# Designing a minibinder against TusC/DsrF

The site on the sulfur relay protein TusC/DsrF from Tolumonas poses a problem of mixed chemistry. A strand offers backbone groups for hydrogen bonding, nonpolar side chains lie between it and a neighboring helix, and charged residues flank both. A 74-residue minibinder has to accommodate all of these with one small fold.

Target sequence: MNQIAFIFRQPPYGNACGREGLDALLATSAYSENLAAFFMDDGVYQLLSHQQPTGILAKDHSAMFRLCALYDIEHLYVSEKALIERNIDPTQLLMPVIVLTADAFYHMLSAYPVKLMF

Starting binder: GPAGRPPLRILASIDSPEDRADLRRLYRIFTRRFPDARVEAHLVPEEELDEESRRQASGEPLSRNTILLTFRRR

This is the structural model for those sequences.
Amino acid sequence: MNQIAFIFRQPPYGNACGREGLDALLATSAYSENLAAFFMDDGVYQLLSHQQPTGILAKDHSAMFRLCALYDIEHLYVSEKALIERNIDPTQLLMPVIVLTADAFYHMLSAYPVKLMF
Amino acid sequence: GPAGRPPLRILASIDSPEDRADLRRLYRIFTRRFPDARVEAHLVPEEELDEESRRQASGEPLSRNTILLTFRRR
């Protein structure tokens, strides 16, 4: 398969887009090594711990993204612009990622002719 | 399926004829992984991909189990 980008733009709460995107990424990894995940906009929240102590039992959604390491998916790109706009320190991300400036993020994404957006 | 379940949608942009083979493989993978979802493909120019993503998300009050594969024309 050609290089395939999995783009995460929505937060983990209120919908299943992140879980569905991760399922699609992991399923595809059985057939290709040319995969990357791109986290932009609210998609960066997929990589934070989501413990909700009051009134809601929340599963640790970010633990699911740690499965990427078990599947040898190493190209996880995060928009620095998205982190800065949301006041997120990169050390708060629960797994190894590659943080890119806005320009570098766009250029890296342009190298992936197949783009799946979640 | 025939019970009115909404389609699983994923927007995709594909640049070349070789990418059509990748679409067929992705379709097979996703229909096996998401057996309760209908996979649909929509052609979206790359420059419109952000706007199309917002439109799809904003109009989905019940479920997001649709896969939309979007091909960019050359």

The starting binder pairs its first strand with target Lys115 and Met117 and lays its first helix against target Ala24, Ala27, Thr28 and Tyr31. All structures and outcomes here are computed, and none is confirmed by experiment.

1. The first mutant is E18D/L26W, both in the first helix. Binder Glu18 grazes target Asn2, while Leu26 rests against target Ile4, Thr28 and Leu116. The pair is predicted to destabilize the complex relative to the start, and no reliable binding arrangement emerges. Tryptophan may be too large for the leucine's space, although its effect is not isolated.

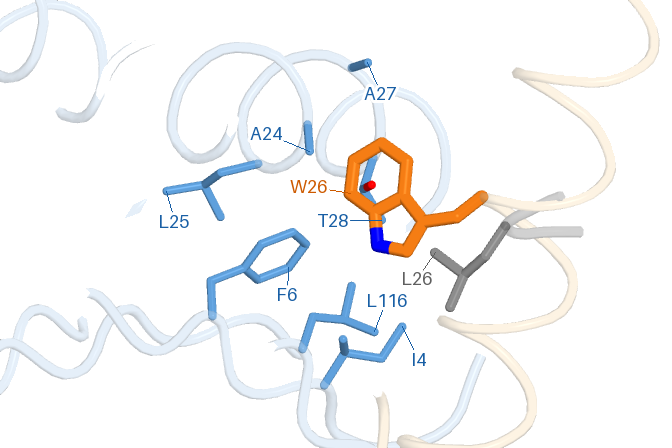
L26W overlaid on the earlier pose near target Ile4, Thr28 and Leu116, with the old side chain gray, the new one orange and target residues blue. Throughout, dashed lines are the polar contacts of just the one model drawn; a bond that most other predictions lack is treated as absent in the text.

2. I14E/F30S changes binder Ile14, which contacts target Val114, and Phe30, which covers target Ala24 and Leu116. Computed binding goes down, and the binder's placement becomes uncertain. Both replacements put polar groups against nonpolar partners, so either could be responsible.

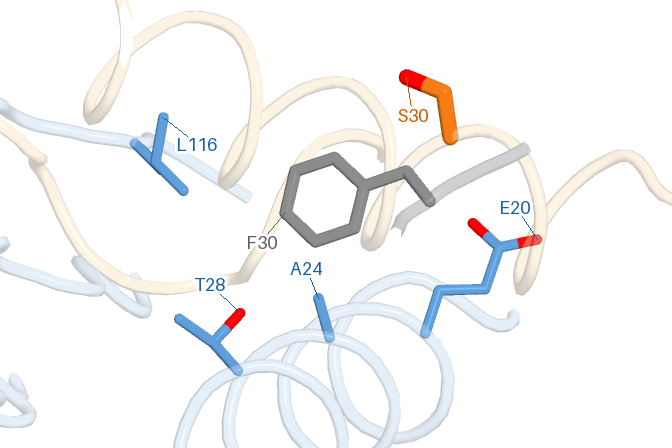
F30S overlaid on the earlier pose, with target Ala24, Thr28 and Leu116.

3. D19Y/R33Y/R64Q replaces three charged residues. Binder Asp19 hydrogen-bonds to target Asn2 and touches Val114, Arg33 forms a salt bridge with target Asp23 and touches Ala27, and Arg64 has no steady partner. The mutant comes out behind in the prediction and cannot be placed with confidence. Loss of the polar pairings is one possible cause.

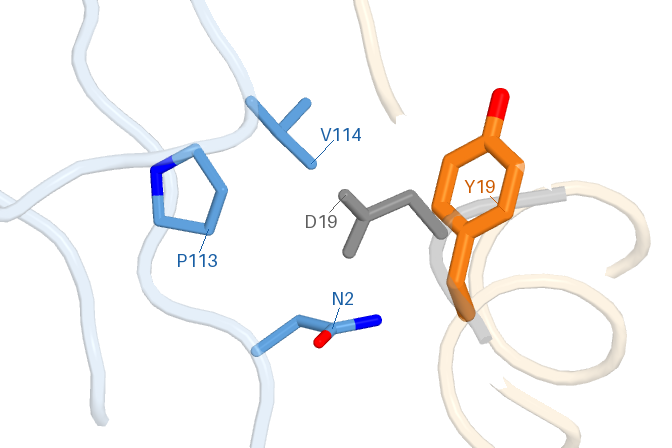
D19Y beside target Asn2, Pro113 and Val114.

4. F30D/R33N alters the binder's ring over target Ala24 and Leu116 together with its salt bridge to target Asp23. The combination is predicted to be damaging, with no dependable model of the complex. Burying a carboxylate on a nonpolar surface is usually costly, though losing the arginine may also matter.

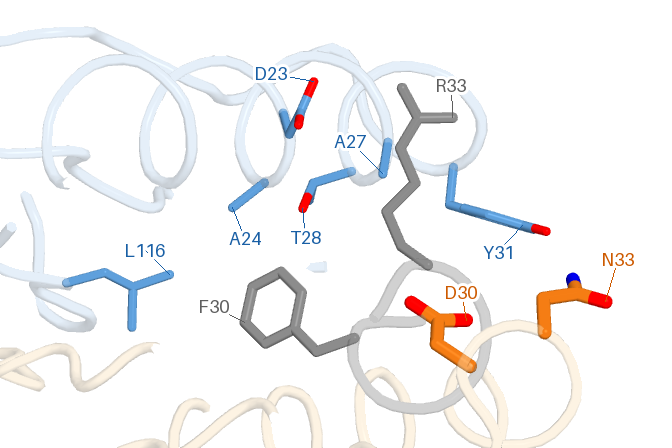
F30D/R33N overlaid on the earlier pose, with target Asp23, Ala24, Ala27 and Leu116.

5. D15H changes a single binder loop residue that lies against target Pro113. Computed binding goes down. The result suggests that aspartate suits this loop better than histidine, but the pose is too uncertain to show why.

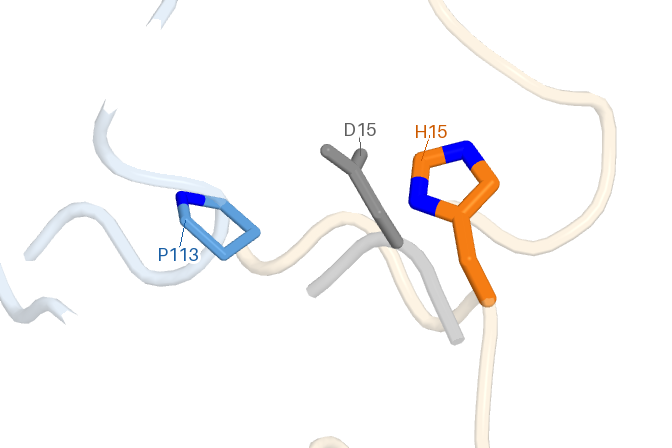
D15H next to target Pro113.

6. Q56L replaces a glutamine in the binder's second helix that makes no consistent target contact. It is predicted to destabilize the complex, and the binder finds no well-defined position. The contacts do not explain this. The starting sequence remains the best design so far.

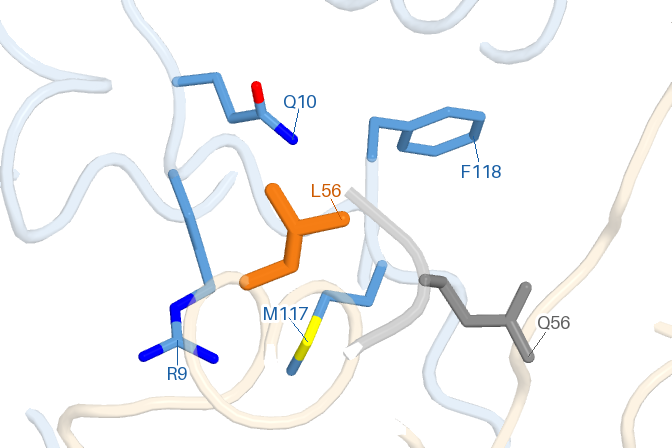
Q56L overlaid on the earlier pose near target Arg9, Gln10, Met117 and Phe118.

7. I10V/F30W/E60I involves binder Ile10, against target Leu116 and Phe118; Phe30, against target Ala24 and Leu116; and Glu60, a loop residue without a steady partner. The mutant is predicted to stabilize the complex greatly and becomes the best design so far. Val10 and Trp30 keep the old partners, and Trp30 adds a hydrogen bond to target Thr28. Ile60 reaches target Ile7, Met40, Leu109 and Met117, and binder Ser58 and Pro61 also join the interface, although the Arg33 salt bridge is lost. The newly covered nonpolar patch and the tryptophan's bond plausibly both help, but their shares cannot be separated.

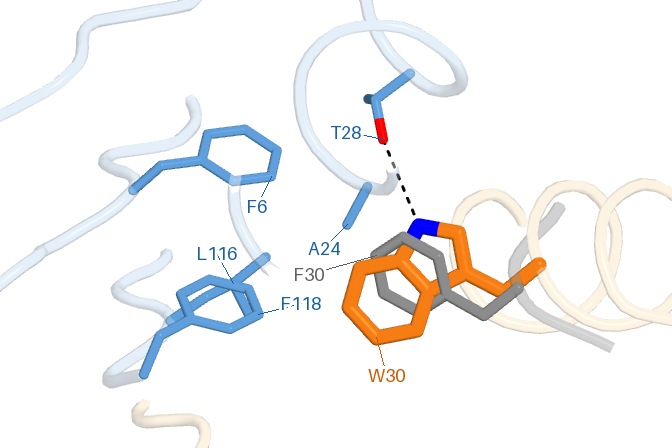
F30W among target Phe6, Ala24, Thr28, Leu116 and Phe118.

8. L8F/L11K/Q56Y is made on this new background. Binder Leu8 touches target Glu20, Leu11 meets target Met117 through backbone pairing and packing, and Gln56 hydrogen-bonds to target Arg9 and Met117. Computed binding goes down sharply. Phe8 adds contact with target Phe118, while Lys11 and Tyr56 touch Met117 but no longer hydrogen-bond to it. Disturbed strand pairing is a likely contributor.

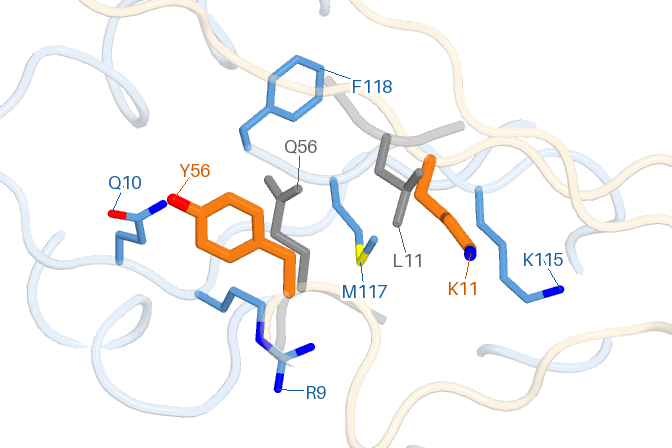
Q56Y and L11K with target Arg9, Lys115, Met117 and Phe118.

9. Y27I/A37Y changes positions in the binder's first helix and second strand, neither in regular contact with the target. The pair is predicted to be advantageous and is carried forward. Ile27 stays off the interface, Tyr37 only brushes target Glu20, and binder Arg73 loses a salt bridge to that glutamate. These contacts offer no clear reason for the gain.

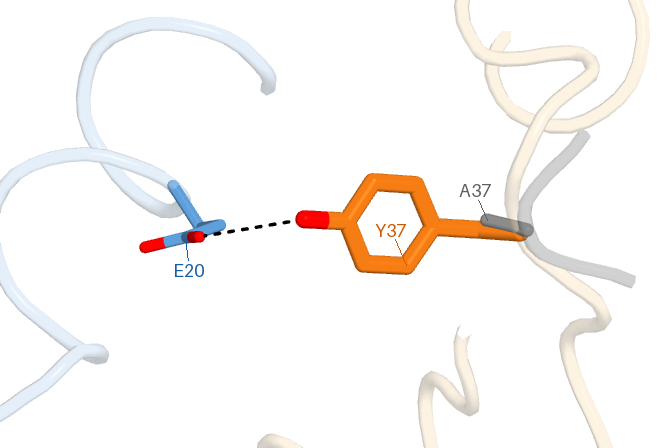
A37Y near target Glu20.

10. I14L exchanges isomers in the binder's first strand, at the position touching target Val114. The mutant comes out ahead in the prediction and is kept. Leu14 retains that partner, while binder Arg5, Asp22 and Leu26 gain contacts with target Glu20, Asn2 and Leu116, respectively, and some contacts at binder positions 56 and 60 lapse. Moving the side-chain branch away from the backbone may let the binder settle more comfortably.

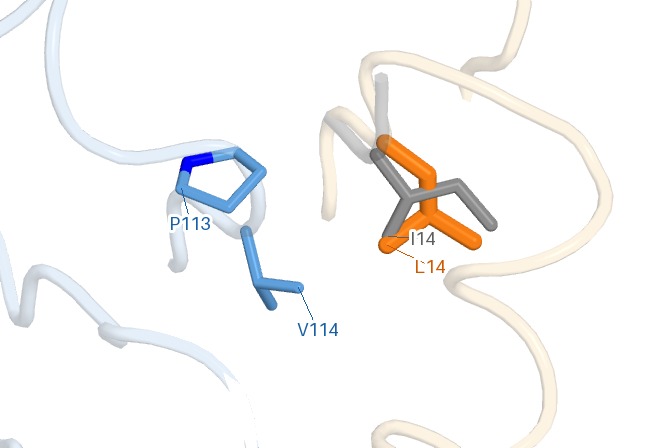
I14L beside target Pro113 and Val114.

11. L26I makes the reverse exchange in the first helix, where binder Leu26 meets target Ile4, Thr28 and Leu116. It is predicted to be tolerated, with essentially no change, and is not adopted. Ile26 keeps only Ile4 of those partners, while binder Trp30 gains target Phe118, which may compensate.

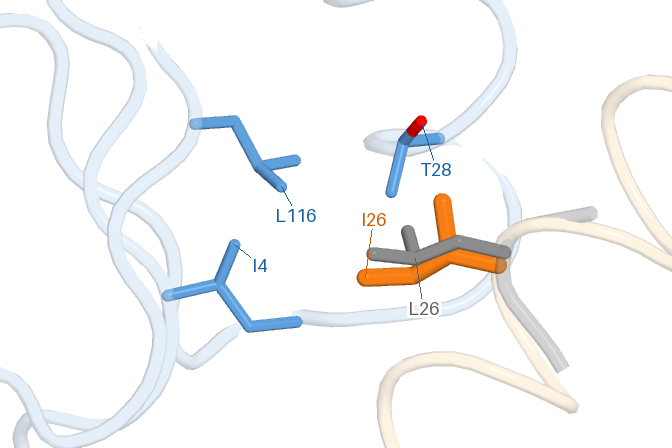
L26I with target Ile4, Thr28 and Leu116.

12. P2E/P7Y/R55W replaces binder Pro2, which has no lasting contact; Pro7, which lies on target Glu20, Ala24 and Phe118; and Arg55, whose backbone bonds to target Arg9. The mutant is predicted to be damaging. Tyr7 hydrogen-bonds to Glu20 but gives up the two nonpolar partners, and Trp55 scarcely reaches Arg9. The new bond probably fails to repay these losses.

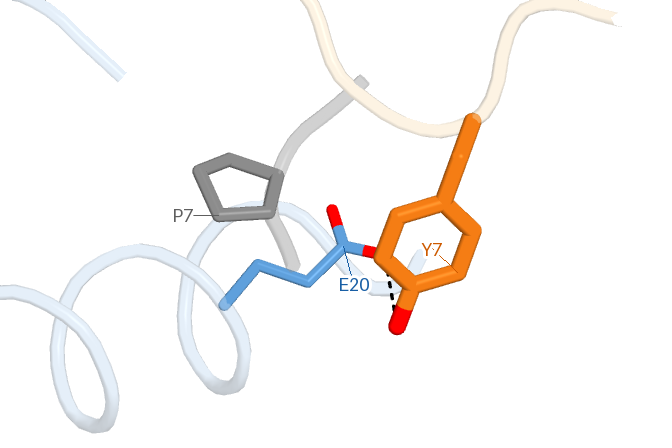
P7Y beside target Glu20, with the old binder overlaid on the new pose.

13. S13W/R25Y introduces two aromatic residues. Binder Ser13 pairs with the backbone of target Lys115, and Arg25 touches target Met1 and bonds to the backbone of target Tyr31. The mutant comes out far behind in the prediction. Trp13 keeps the pairing and spreads over target Lys115 and Met117, while Tyr25 trades its hydrogen bond for packing. Binder Leu11 loses its packing against Met117, and Leu26 against target Leu116, suggesting that the added bulk displaces better-fitting groups.

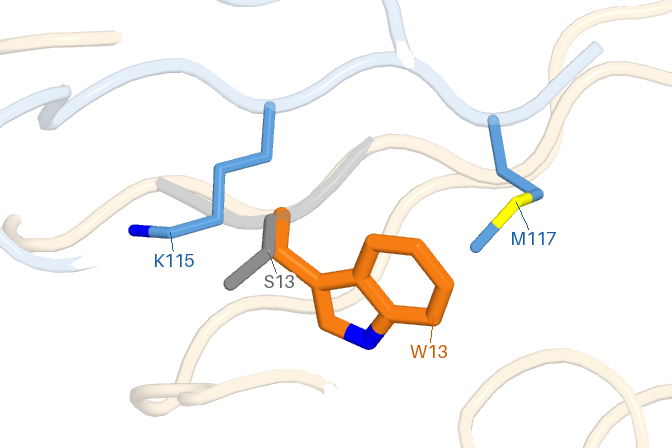
S13W with target Lys115 and Met117.

14. D15L/R25M/A57I alters binder Asp15, which now has a backbone bond to target Pro113 and a salt bridge to Lys115; Arg25, which contacts target Met1 and Tyr31; and Ala57, which skims target Arg9 and Met117. Computed binding goes down. Leu15 preserves the backbone bond but cannot form the salt bridge, and Met25 and Ile57 make only glancing contacts. The missing charge pair is a plausible cause, though not an isolated one.

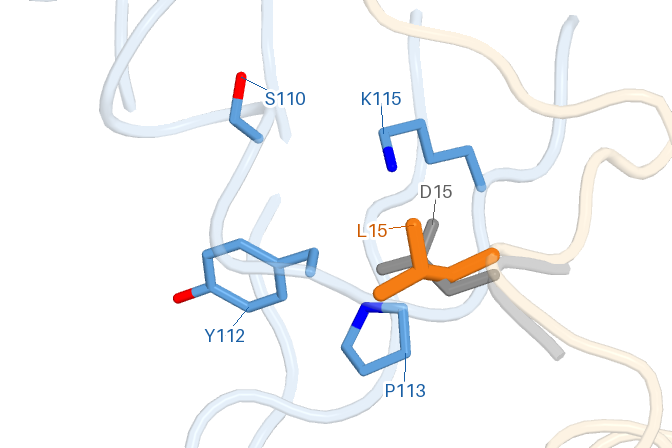
D15L near target Ser110, Tyr112, Pro113 and Lys115.

15. L11F/R25K/R32K changes binder Leu11, paired with target Met117, and two arginines that hydrogen-bond to target Tyr31, with Arg25 also touching target Met1. The set is predicted to destabilize the complex. Phe11 keeps the leucine's contacts, but neither lysine engages the target steadily. Lysine preserves the charge but may lack the reach and bonding geometry of arginine here.

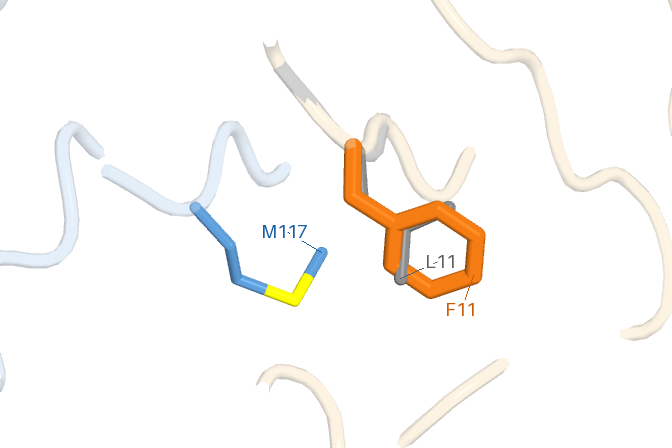
L11F against target Met117.

16. P7R/A57V/I60L changes binder Pro7, on target Glu20, Ala24 and Phe118; Ala57, at the fringe of target Arg9 and Met117; and Ile60, on target Ile7, Met40 and Met117. Computed binding is about level, so the best design so far stands. Leu60 covers the same patch, Val57 meets Met117, and Arg7 exchanges nonpolar contacts for a salt bridge with Glu20. Gains and losses appear to cancel.

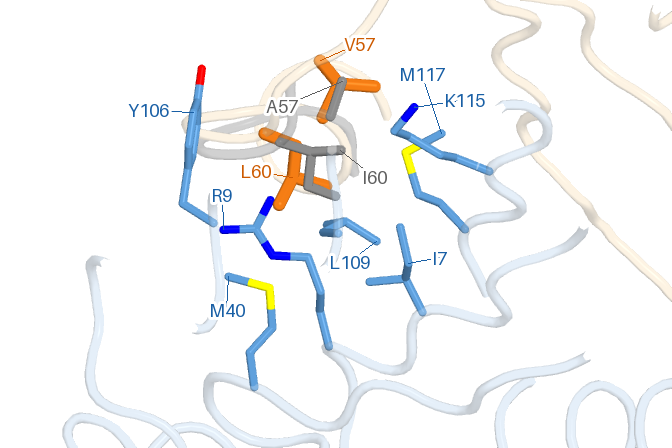
I60L and A57V with target Ile7, Arg9, Met40 and Met117.

17. R25L/Q56L/T70V replaces binder Arg25, beside target Met1 and Tyr31; Gln56, whose backbone bonds to target Arg9; and Thr70, which lies off the interface in the third strand. The mutant is predicted to be advantageous and is kept. Leu25 retains Met1, Val70 has no steady partner, and Leu56 keeps the backbone bond while covering target Met117 and Phe118. That packing may help, but Q56L alone comes out behind in mutant 6. Any benefit seems to depend on context, perhaps on binder Ile60 anchoring the adjacent loop or on the accompanying replacements.

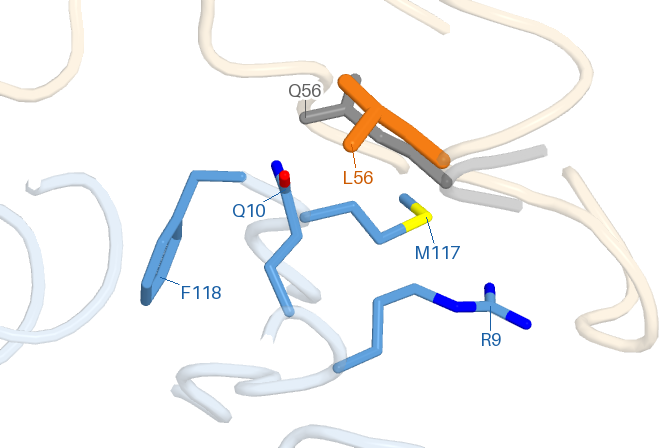
Q56L with target Arg9, Gln10, Met117 and Phe118.

Mutant 17 is the best design overall and comes out far ahead of the start, with a confidently predicted interface. It carries I10V/I14L/R25L/Y27I/F30W/A37Y/Q56L/E60I/T70V.

Final binder: GPAGRPPLRVLASLDSPEDRADLRLLIRIWTRRFPDYRVEAHLVPEEELDEESRRLASGIPLSRNTILLVFRRR

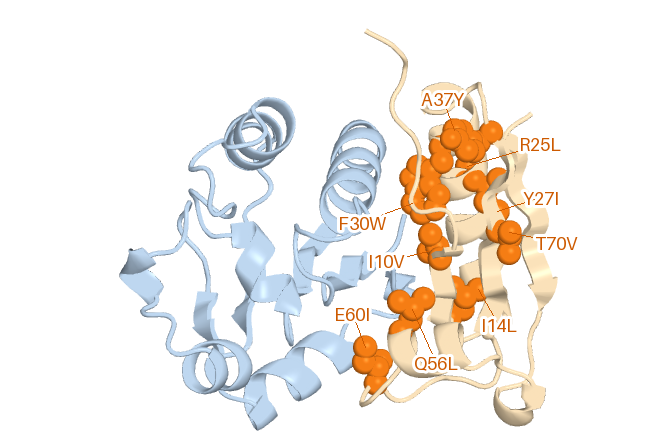
The final complex, with the target pale blue, the binder pale orange and side chains that differ from the start as orange spheres.

The predictions favor a binder whose backbone at positions 11, 13 and 15 pairs with target Met117, Lys115 and Pro113. The preferred side chains along this stretch are leucine at 11, a small serine at 13, leucine at 14 against target Val114, and aspartate at 15 opposite target Lys115. Among the retained replacements, only I14L has a predicted benefit shown in isolation.

Around this strand, the predictions favor well-fitted nonpolar groups: leucine or isoleucine at binder position 26 against target Ile4, tryptophan at 30 over target Ala24 and Leu116 with a hydrogen bond to Thr28, and isoleucine or leucine at 60 on target Ile7, Met40 and Met117. Leucine at 56 suits the final context, and binder Arg5 and Arg33 complement target Glu20 and Asp23.

The predictions disfavor mutants that put acidic or small polar residues at binder positions 14 or 30, place tryptophan at 13 or 26, remove Asp15, or break the strand pairing. Most of these warnings rest on combined replacements, but together they suggest preserving the backbone pairing and matching each side chain to the space available.